Changes to a nanobody against a bacterial phosphatase-like domain

The target was a bacterial beta-lactamase hydrolase-like protein phosphatase-like domain-containing protein.

Target sequence: MLNEQQINDQITIGGKPDANEIQNLKQRGFRTIVNLLTPDEPGYAGEEREVEDAGLTYASVPVSPDLLDDIAVARFTGAITSSDGPVAVHCKGGGRAGIMTLLHLAVNSGWTLQHALDEGEKMGVKIGPDSPYRAFFEDYMRRHSAGER

Starting nanobody, numbered sequentially rather than by an antibody scheme: QVQLVESGGGSVQAGGSLRLSCAASGYTDSIAIMGWFRQAPGKEREGVAALRTKSGTTYYADSVKGRFTVSLDNAKNTVYLQMNSLKPEDTALYYCAAVLFEVSSRLDERFYDYWGQGTQVTVSA

The two are predicted to dock like this:
């Protein structure tokens, strides 16, 4: 995948895979592809069939500034934890995949907001002050983690 | 959170019919797929039928195709399982389940996060 990065044994993130890349993910032992594109984005349509043709499970978890809420996080976590093996998470270029994965890890690991931002920097996940996702990320962390101390 | 309550279970003779209902409450607008599962004594739980809430597209296990029909009443947030031509092997505890996202493995219980308590169906020879 474009900008592909393995985050841990379960989760790999990247940009939208083409049909050949999806076949390669199967051969590498992936079980589930999680698509964070919204239905109106280029390349959304037709991916389910490509993923099923490869013998992988397809999950659609649309993420955008307008679709980011506690339900979107619950959808993402459900898609990750329900897989019986490694998961490939993608959006267009990997940015949204990185943000959602970071949020998932931060809450599961009980990270503070600052620690989550530091780990995000190491991963190349940019949630700068001008990011449309920053306010939600901060608010969610305050509500669902050990908090800043 | 989503709550699911099944009803309509009971005893029937082989060849009979029964209709199960599953009333959903809570975040019902966020449900992507509603499914029916069943577990016979001593067996693993298996997917029976599923319905995509937005399109109404339905999916069935091979063992029930042509005999069972899943449908949705959006006004009541209720999914139904119409079971016709019942056989003794259909005897099981039937569960309603829901998942909040579109997933291609629609009869795989691993992806279902919300479950009812189950309703018993008994089919006598």
């Amino acid at each position: 995948m474009l900008n592909e990065q393995q985050i841990n044994d379960q989760i790999t993130i990247g940009g939208k895979p083409d049909a050949n890349e999806i076949q390669n993910l199967k051969q590498r032992g992936f079980r589930t592809i999680v698509n964070l594109l919204t239905p109106d984005e280029p390349g959304y349509a037709g991916e389910e069939r490509e993923v099923e043709d490869a013998g992988l499970t397809y999950a659609s978890v649309p993420v955008s500034p307008d679709l980011l809420d506690d339900i979107a996080v619950a959808r993402f976590t459900g898609a990750i934890t329900s897989s019986d093996g490694p998961v490939a998470v993608h959006c267009k270029g990997g940015g949204r995949a990185g943000i959602m994965t970071l949020l998932h890890l931060a809450v599961n690991s009980g990270w503070t907001l600052q620690h989550a931002l530091d780990e995000g920097e190491k991963m190349g996940v940019k949630i700068g002050p001008d990011s449309p996702y920053r306010a939600f990320f901060e608010d969610y962390m305050r509500r669902h983690s050990a908090g800043e101390r | 959170q989503v709550q699911l309550v099944e009803s309509g279970g009971g005893s029937v003779q082989a060849g009979g019919s029964l209709r199960l209902s599953c009333a959903a409450s809570g975040y019902t607008d966020s449900i992507a797929i509603m499914g029916w599962f069943r577990q016979a004594p001593g067996k693993e739980r298996e997917g029976v039928a599923a319905l995509r809430t937005k399109s109404g597209t339905t999916y069935y296990a091979d063992s029930v195709k042509g005999r069972f029909t899943v449908s949705l009443d959006n006004a009541k947030n209720t999914v139904y399982l119409q079971m016709n031509s019942l056989k003794p092997e259909d005897t099981a505890l039937y569960y309603c389940a829901a998942v909040l996202f579109e997933v291609s493995s629609r009869l795989d219980e691993r992806f279902y996060d919300y479950w009812g308590q189950g309703t018993q169906v008994t089919v006598s020879a």

All structures and binding effects described here came from computation, and none was measured.

Candidate 1. V103W enlarged a valine in the binder's CDR3 that only grazed target T57, Y58 and A59. The change was a large predicted loss for binding against the starting design. The variant could not be placed reliably on the target, perhaps because tryptophan was too bulky to lie against that strand.

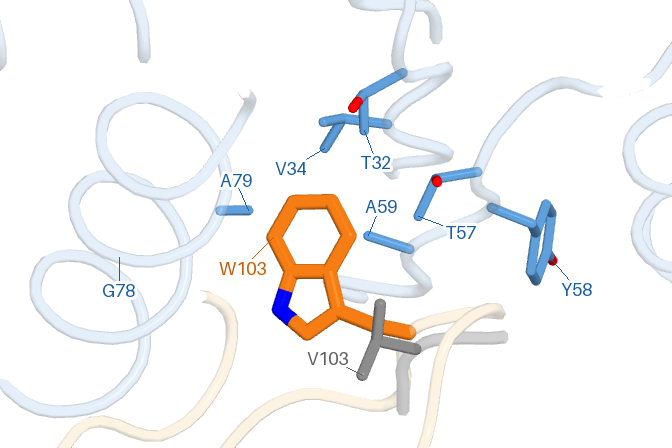
V103W on the earlier design's pose, with the old side chain gray, the new one orange and target residues, including T57, Y58 and A59, blue. Dashes in these pictures mark polar contacts in a single prediction; only those that persist from model to model count as bonds in the text.

Candidate 2. E102L replaced a CDR3 glutamate that shared a backbone-to-backbone hydrogen bond with target S60. The prediction classed this mutant as strongly affinity-reducing. No dependable binding geometry emerged. Leucine can form the same backbone bond, so that contact alone did not explain the loss.

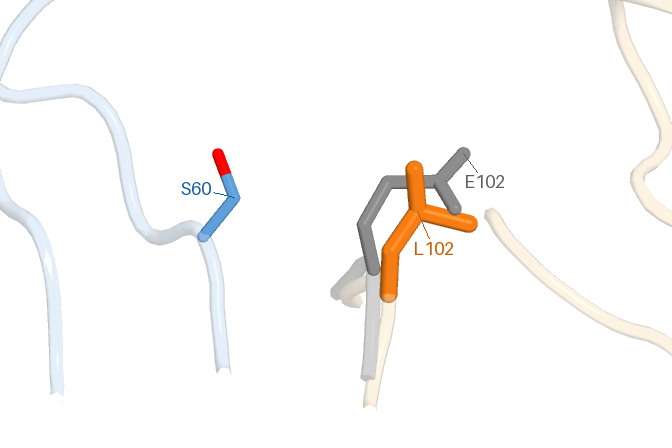
E102L on the earlier design's pose, beside target S60.

Candidate 3. R106S and F111D altered two CDR3 residues: R106 formed a salt bridge with target E48, and F111 rested against target T57, S82 and S83. Predicted recognition was far poorer than in the starting design. The complex was left uncertain. Losing the charge pair, putting a carboxylate in a packing site, or both could have been responsible.

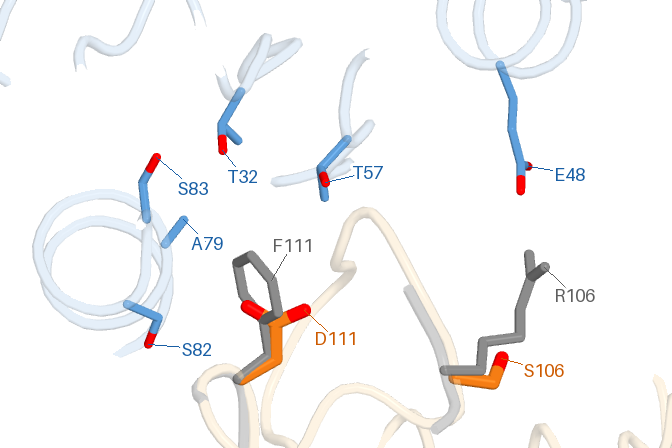
R106S and F111D on the earlier design's pose, with target E48, T57, S82 and S83.

Candidate 4. L100V shortened a CDR3 leucine whose backbone hydrogen-bonded to target R75. Computed affinity decreased sharply relative to the starting design. No trustworthy placement was found. Valine branches close to the main chain and may have disturbed the loop's shape.

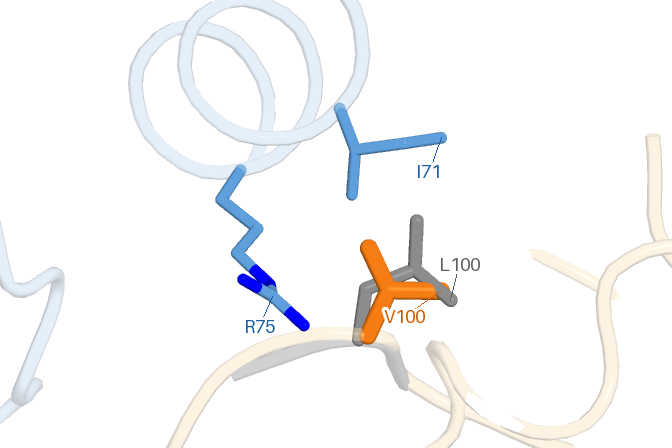
L100V on the earlier design's pose, near target I71 and R75.

Candidate 5. D113Y replaced a CDR3 aspartate in marginal contact with target G78 and S82. As modeled, it appeared to enhance binding, and it became the best design so far. Y113 made no persistent target contact, so the benefit may have come from removing a negative charge at the interface's edge.

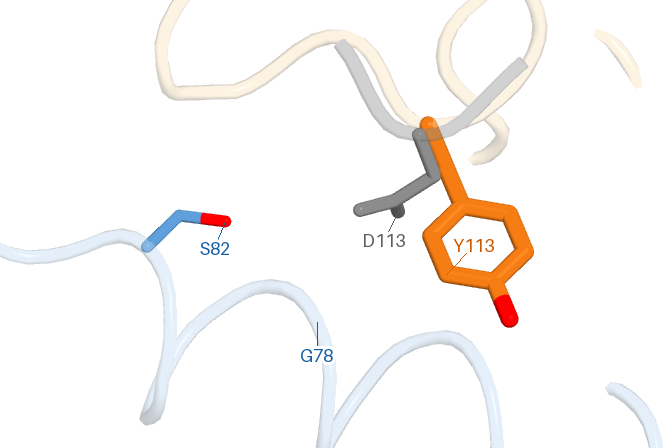
D113Y with target G78 and S82.

Candidate 6. F101M put a flexible side chain in place of a CDR3 ring nestled among target A59, V61, R75, G78 and A79. Predicted association was strongly disfavored relative to the D113Y design. The binding mode became uncertain, suggesting that methionine, although hydrophobic, could not fill this site between strand and helix as the flat ring had.

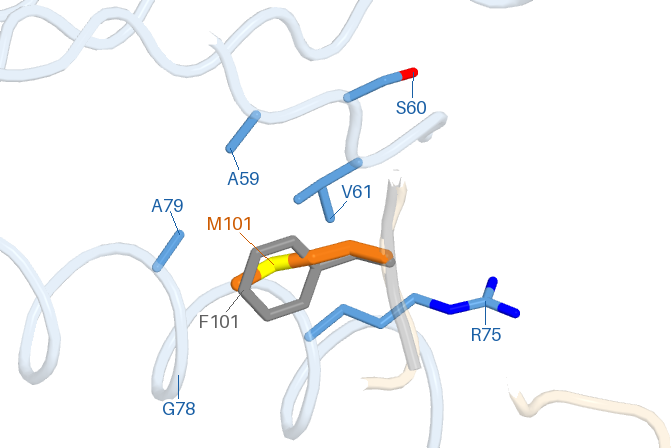
F101M among target A59, V61, R75, G78 and A79.

Candidate 7. F101R put a charge into that same site, while R110L replaced a CDR3 arginine that lay against target S82 and D84, with a backbone hydrogen bond to the former and a salt bridge to the latter. The pair was a large predicted loss for binding. No reliable complex resulted. Burying arginine beside target R75 was plausibly costly, but the two effects were not separated.

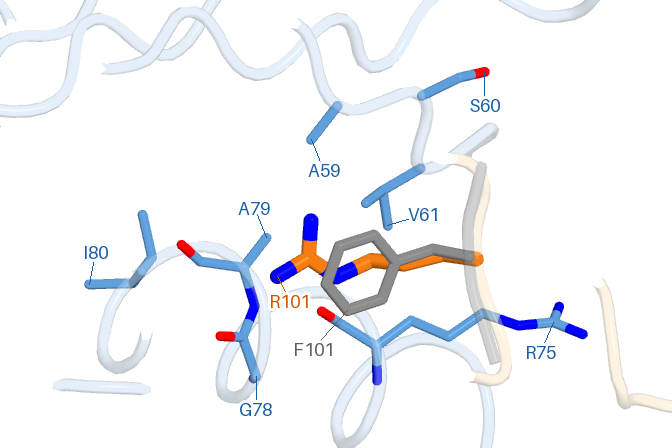
F101R on the earlier design's pose, with target A59, V61, R75 and A79.

Candidate 8. F111A removed the binder ring that lay against target T57 and S82. The mutant's computed classification was strongly affinity-reducing. Its position on the target was unresolved, and a methyl group probably left too much of this packing site empty.

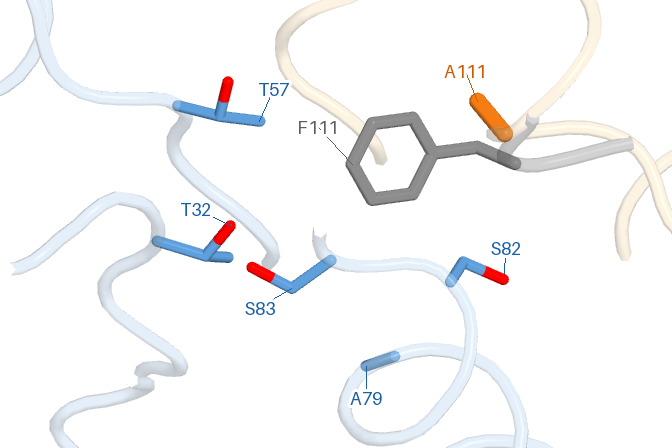
F111A on the earlier design's pose, with target T57, S82 and S83.

Candidate 9. S55D in CDR2 and D108N in CDR3 changed residues with no lasting target contact. Predicted affinity increased relative to the best design so far, and both were carried forward with D113Y. Neither new residue engaged the target steadily, and binder R110 lost its salt bridge to target D84. The contacts did not explain the gain, and neither change could be credited alone.

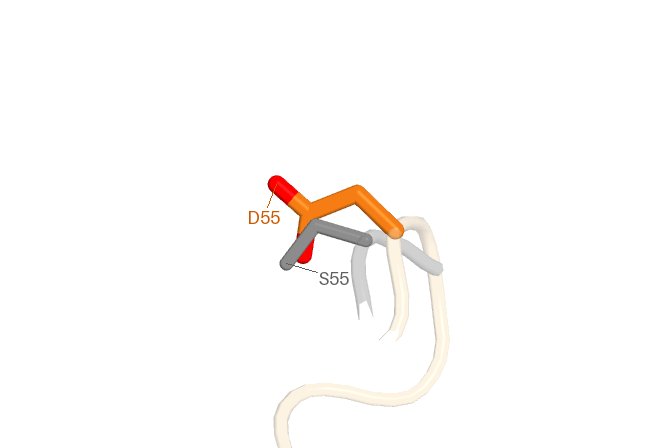
S55D, with no target residue close enough to draw.

Candidate 10. K54S removed a CDR2 charge that had no regular partner on the target. In the model it appeared to leave binding essentially unaffected, and it was not kept. Serine likewise found no partner, consistent with a position outside the interface.

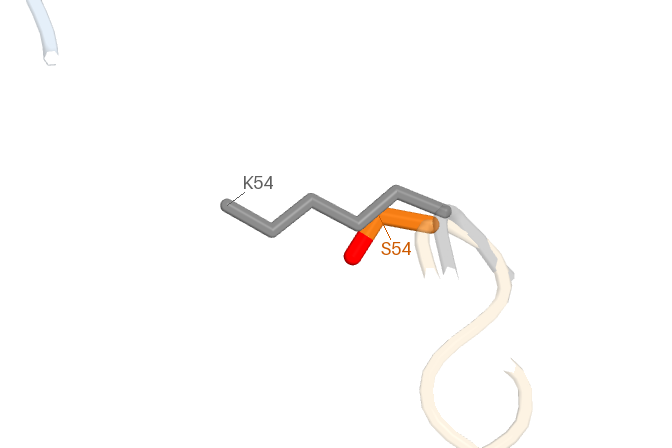
K54S, with no target residue near enough to show.

Candidate 11. Y27R replaced the CDR1 ring resting on target I71, and R106Y replaced the CDR3 arginine paired with target E48. Modeled association was heavily disfavored relative to the best design so far. R27 still leaned on I71, whereas Y106 only brushed E48. The missing salt bridge was a likely contributor, though a cost from Y27R could not be excluded.

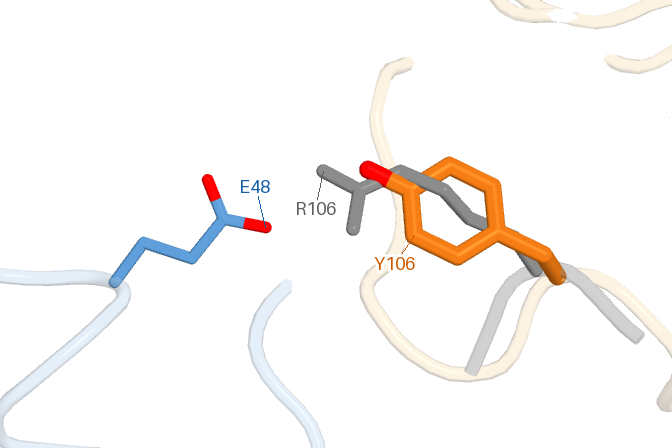
R106Y beside target E48.

Candidate 12. S104Y and F111H were made together in CDR3. S104 sat against target E48, E52 and Y58, hydrogen-bonding to the Y58 backbone through both its main chain and its hydroxyl, while F111 touched target T57 and S82. Predicted recognition was far poorer than in the best design so far. No convincing arrangement was obtained. Tyrosine may have overfilled the serine's niche, and the more polar histidine may have packed less well.

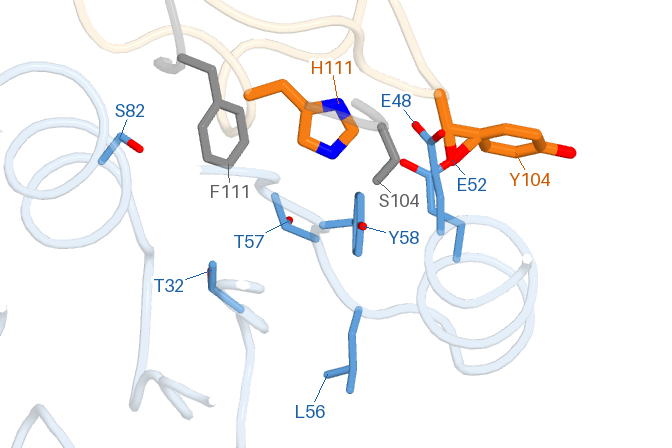
S104Y and F111H with target E48, E52, T57, Y58 and S82.

Candidate 13. Y113Q revisited the CDR3 position where tyrosine had no stable target contact. Computed affinity increased, and this variant became the best design so far. Q113 hydrogen-bonded to the backbone of target A74. Its flexible amide apparently reached the helix without restoring the original aspartate's charge.

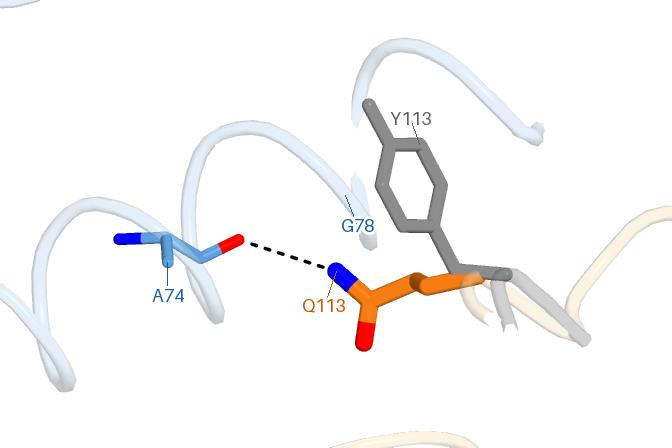
Y113Q with target A74 and G78.

Candidate 14. F101Y added a hydroxyl to the binder ring among target A59, V61, R75, G78 and A79, and E102P changed its neighbor, which was backbone-bonded to target S60. The modeled pair appeared to impair binding severely. Yet Y101 kept its packing and added hydrogen bonds to the G78 and A79 backbones, while P102 kept the S60 bond and pressed against that residue. These contacts did not account for the loss; a buried hydroxyl, proline strain or the missing glutamate might have.

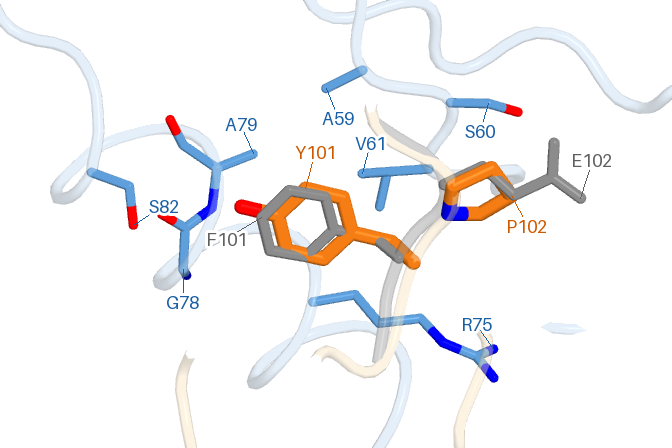
F101Y and E102P with target S60, R75, G78 and A79.

Candidate 15. Y27F removed the hydroxyl from the CDR1 ring on target I71, and F101S removed the CDR3 ring lodged between the target's strand and helix. Predicted association was strongly disfavored relative to the best design so far. The binder had no well-defined placement, possibly because serine left the largely nonpolar site unfilled.

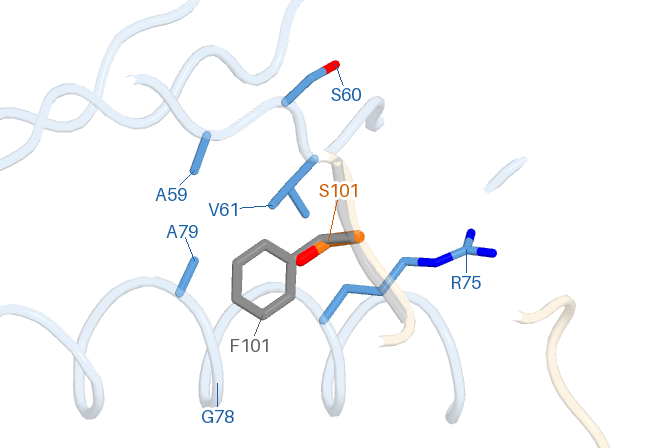
F101S on the earlier design's pose, with target A59, V61, R75 and A79.

Candidate 16. F111Y added a hydroxyl to the binder ring touching target T57, S82 and S83. It was predicted to be about binding-neutral and was not kept. Y111 stayed against T57 and S82 and hydrogen-bonded to T57, but the bonds from binder S105 to target T57 and from the binder R110 backbone to target S82 disappeared. Gains and losses may have canceled.

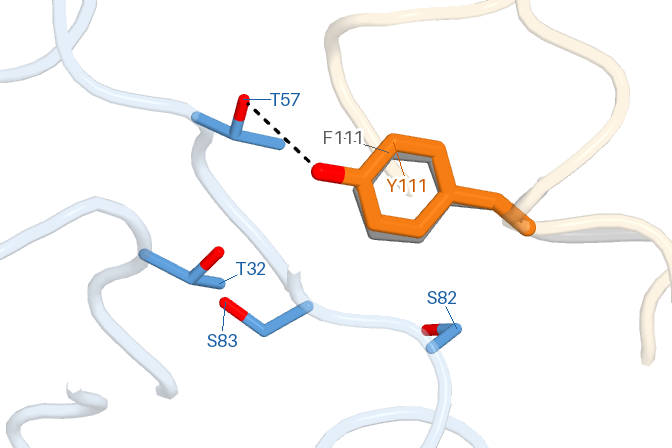
F111Y with target T32, T57, S82 and S83.

Candidate 17. Y27F was tried alone, at the CDR1 contact with target I71. It was classed as roughly affinity-neutral in the prediction and was not adopted. F27 still rested on I71, so the hydroxyl seemed dispensable, which pointed to F101S as the damaging change in candidate 15.

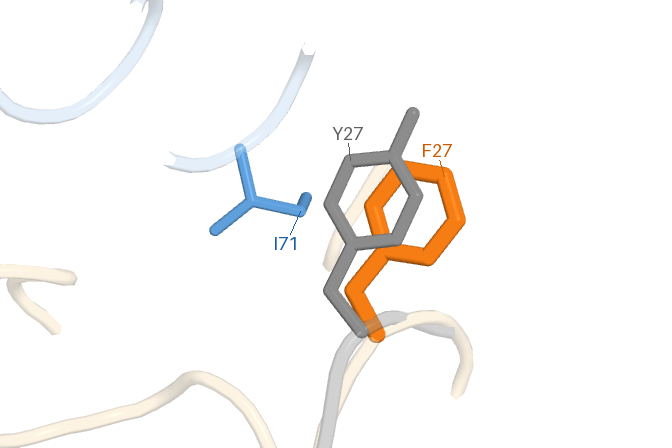
Y27F beside target I71.

The best design overall was candidate 13, which differed from the start by S55D, D108N and D113Q. Its predicted binding was far better than that of the starting nanobody, and its interface was modeled with confidence.

Final sequence: QVQLVESGGGSVQAGGSLRLSCAASGYTDSIAIMGWFRQAPGKEREGVAALRTKDGTTYYADSVKGRFTVSLDNAKNTVYLQMNSLKPEDTALYYCAAVLFEVSSRLNERFYQYWGQGTQVTVSA

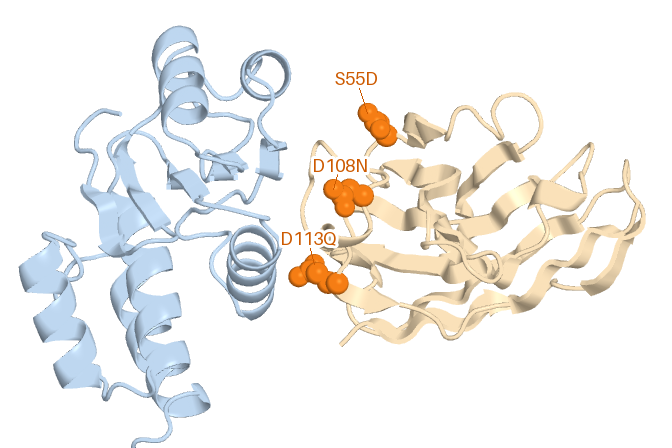
The final complex, with the target pale blue, the binder pale orange and the side chains changed by S55D, D108N and D113Q as orange spheres.

The predictions favored a binder whose CDR3 ran along the target strand from T57 to S60 and against the neighboring helix. Backbone hydrogen bonds joined binder E102 and S104 to target S60 and Y58, and binder S30 and L100 to target R75. On the binder, the preferred side chains were phenylalanine at 101, phenylalanine or tyrosine at 27 and 111, and a neutral residue at 113, best of those tried a glutamine reaching target A74. The binder's small S104 and its R106, paired with target E48, also seemed worth keeping, although they were changed only in combinations.

The predictions disfavored removing the binder's ring at 101 or 111, adding tryptophan's bulk at 103, and replacing L100 with valine or E102 with leucine. Every predicted gain came from positions with little or no initial target contact, while the central CDR3 residues stayed intact.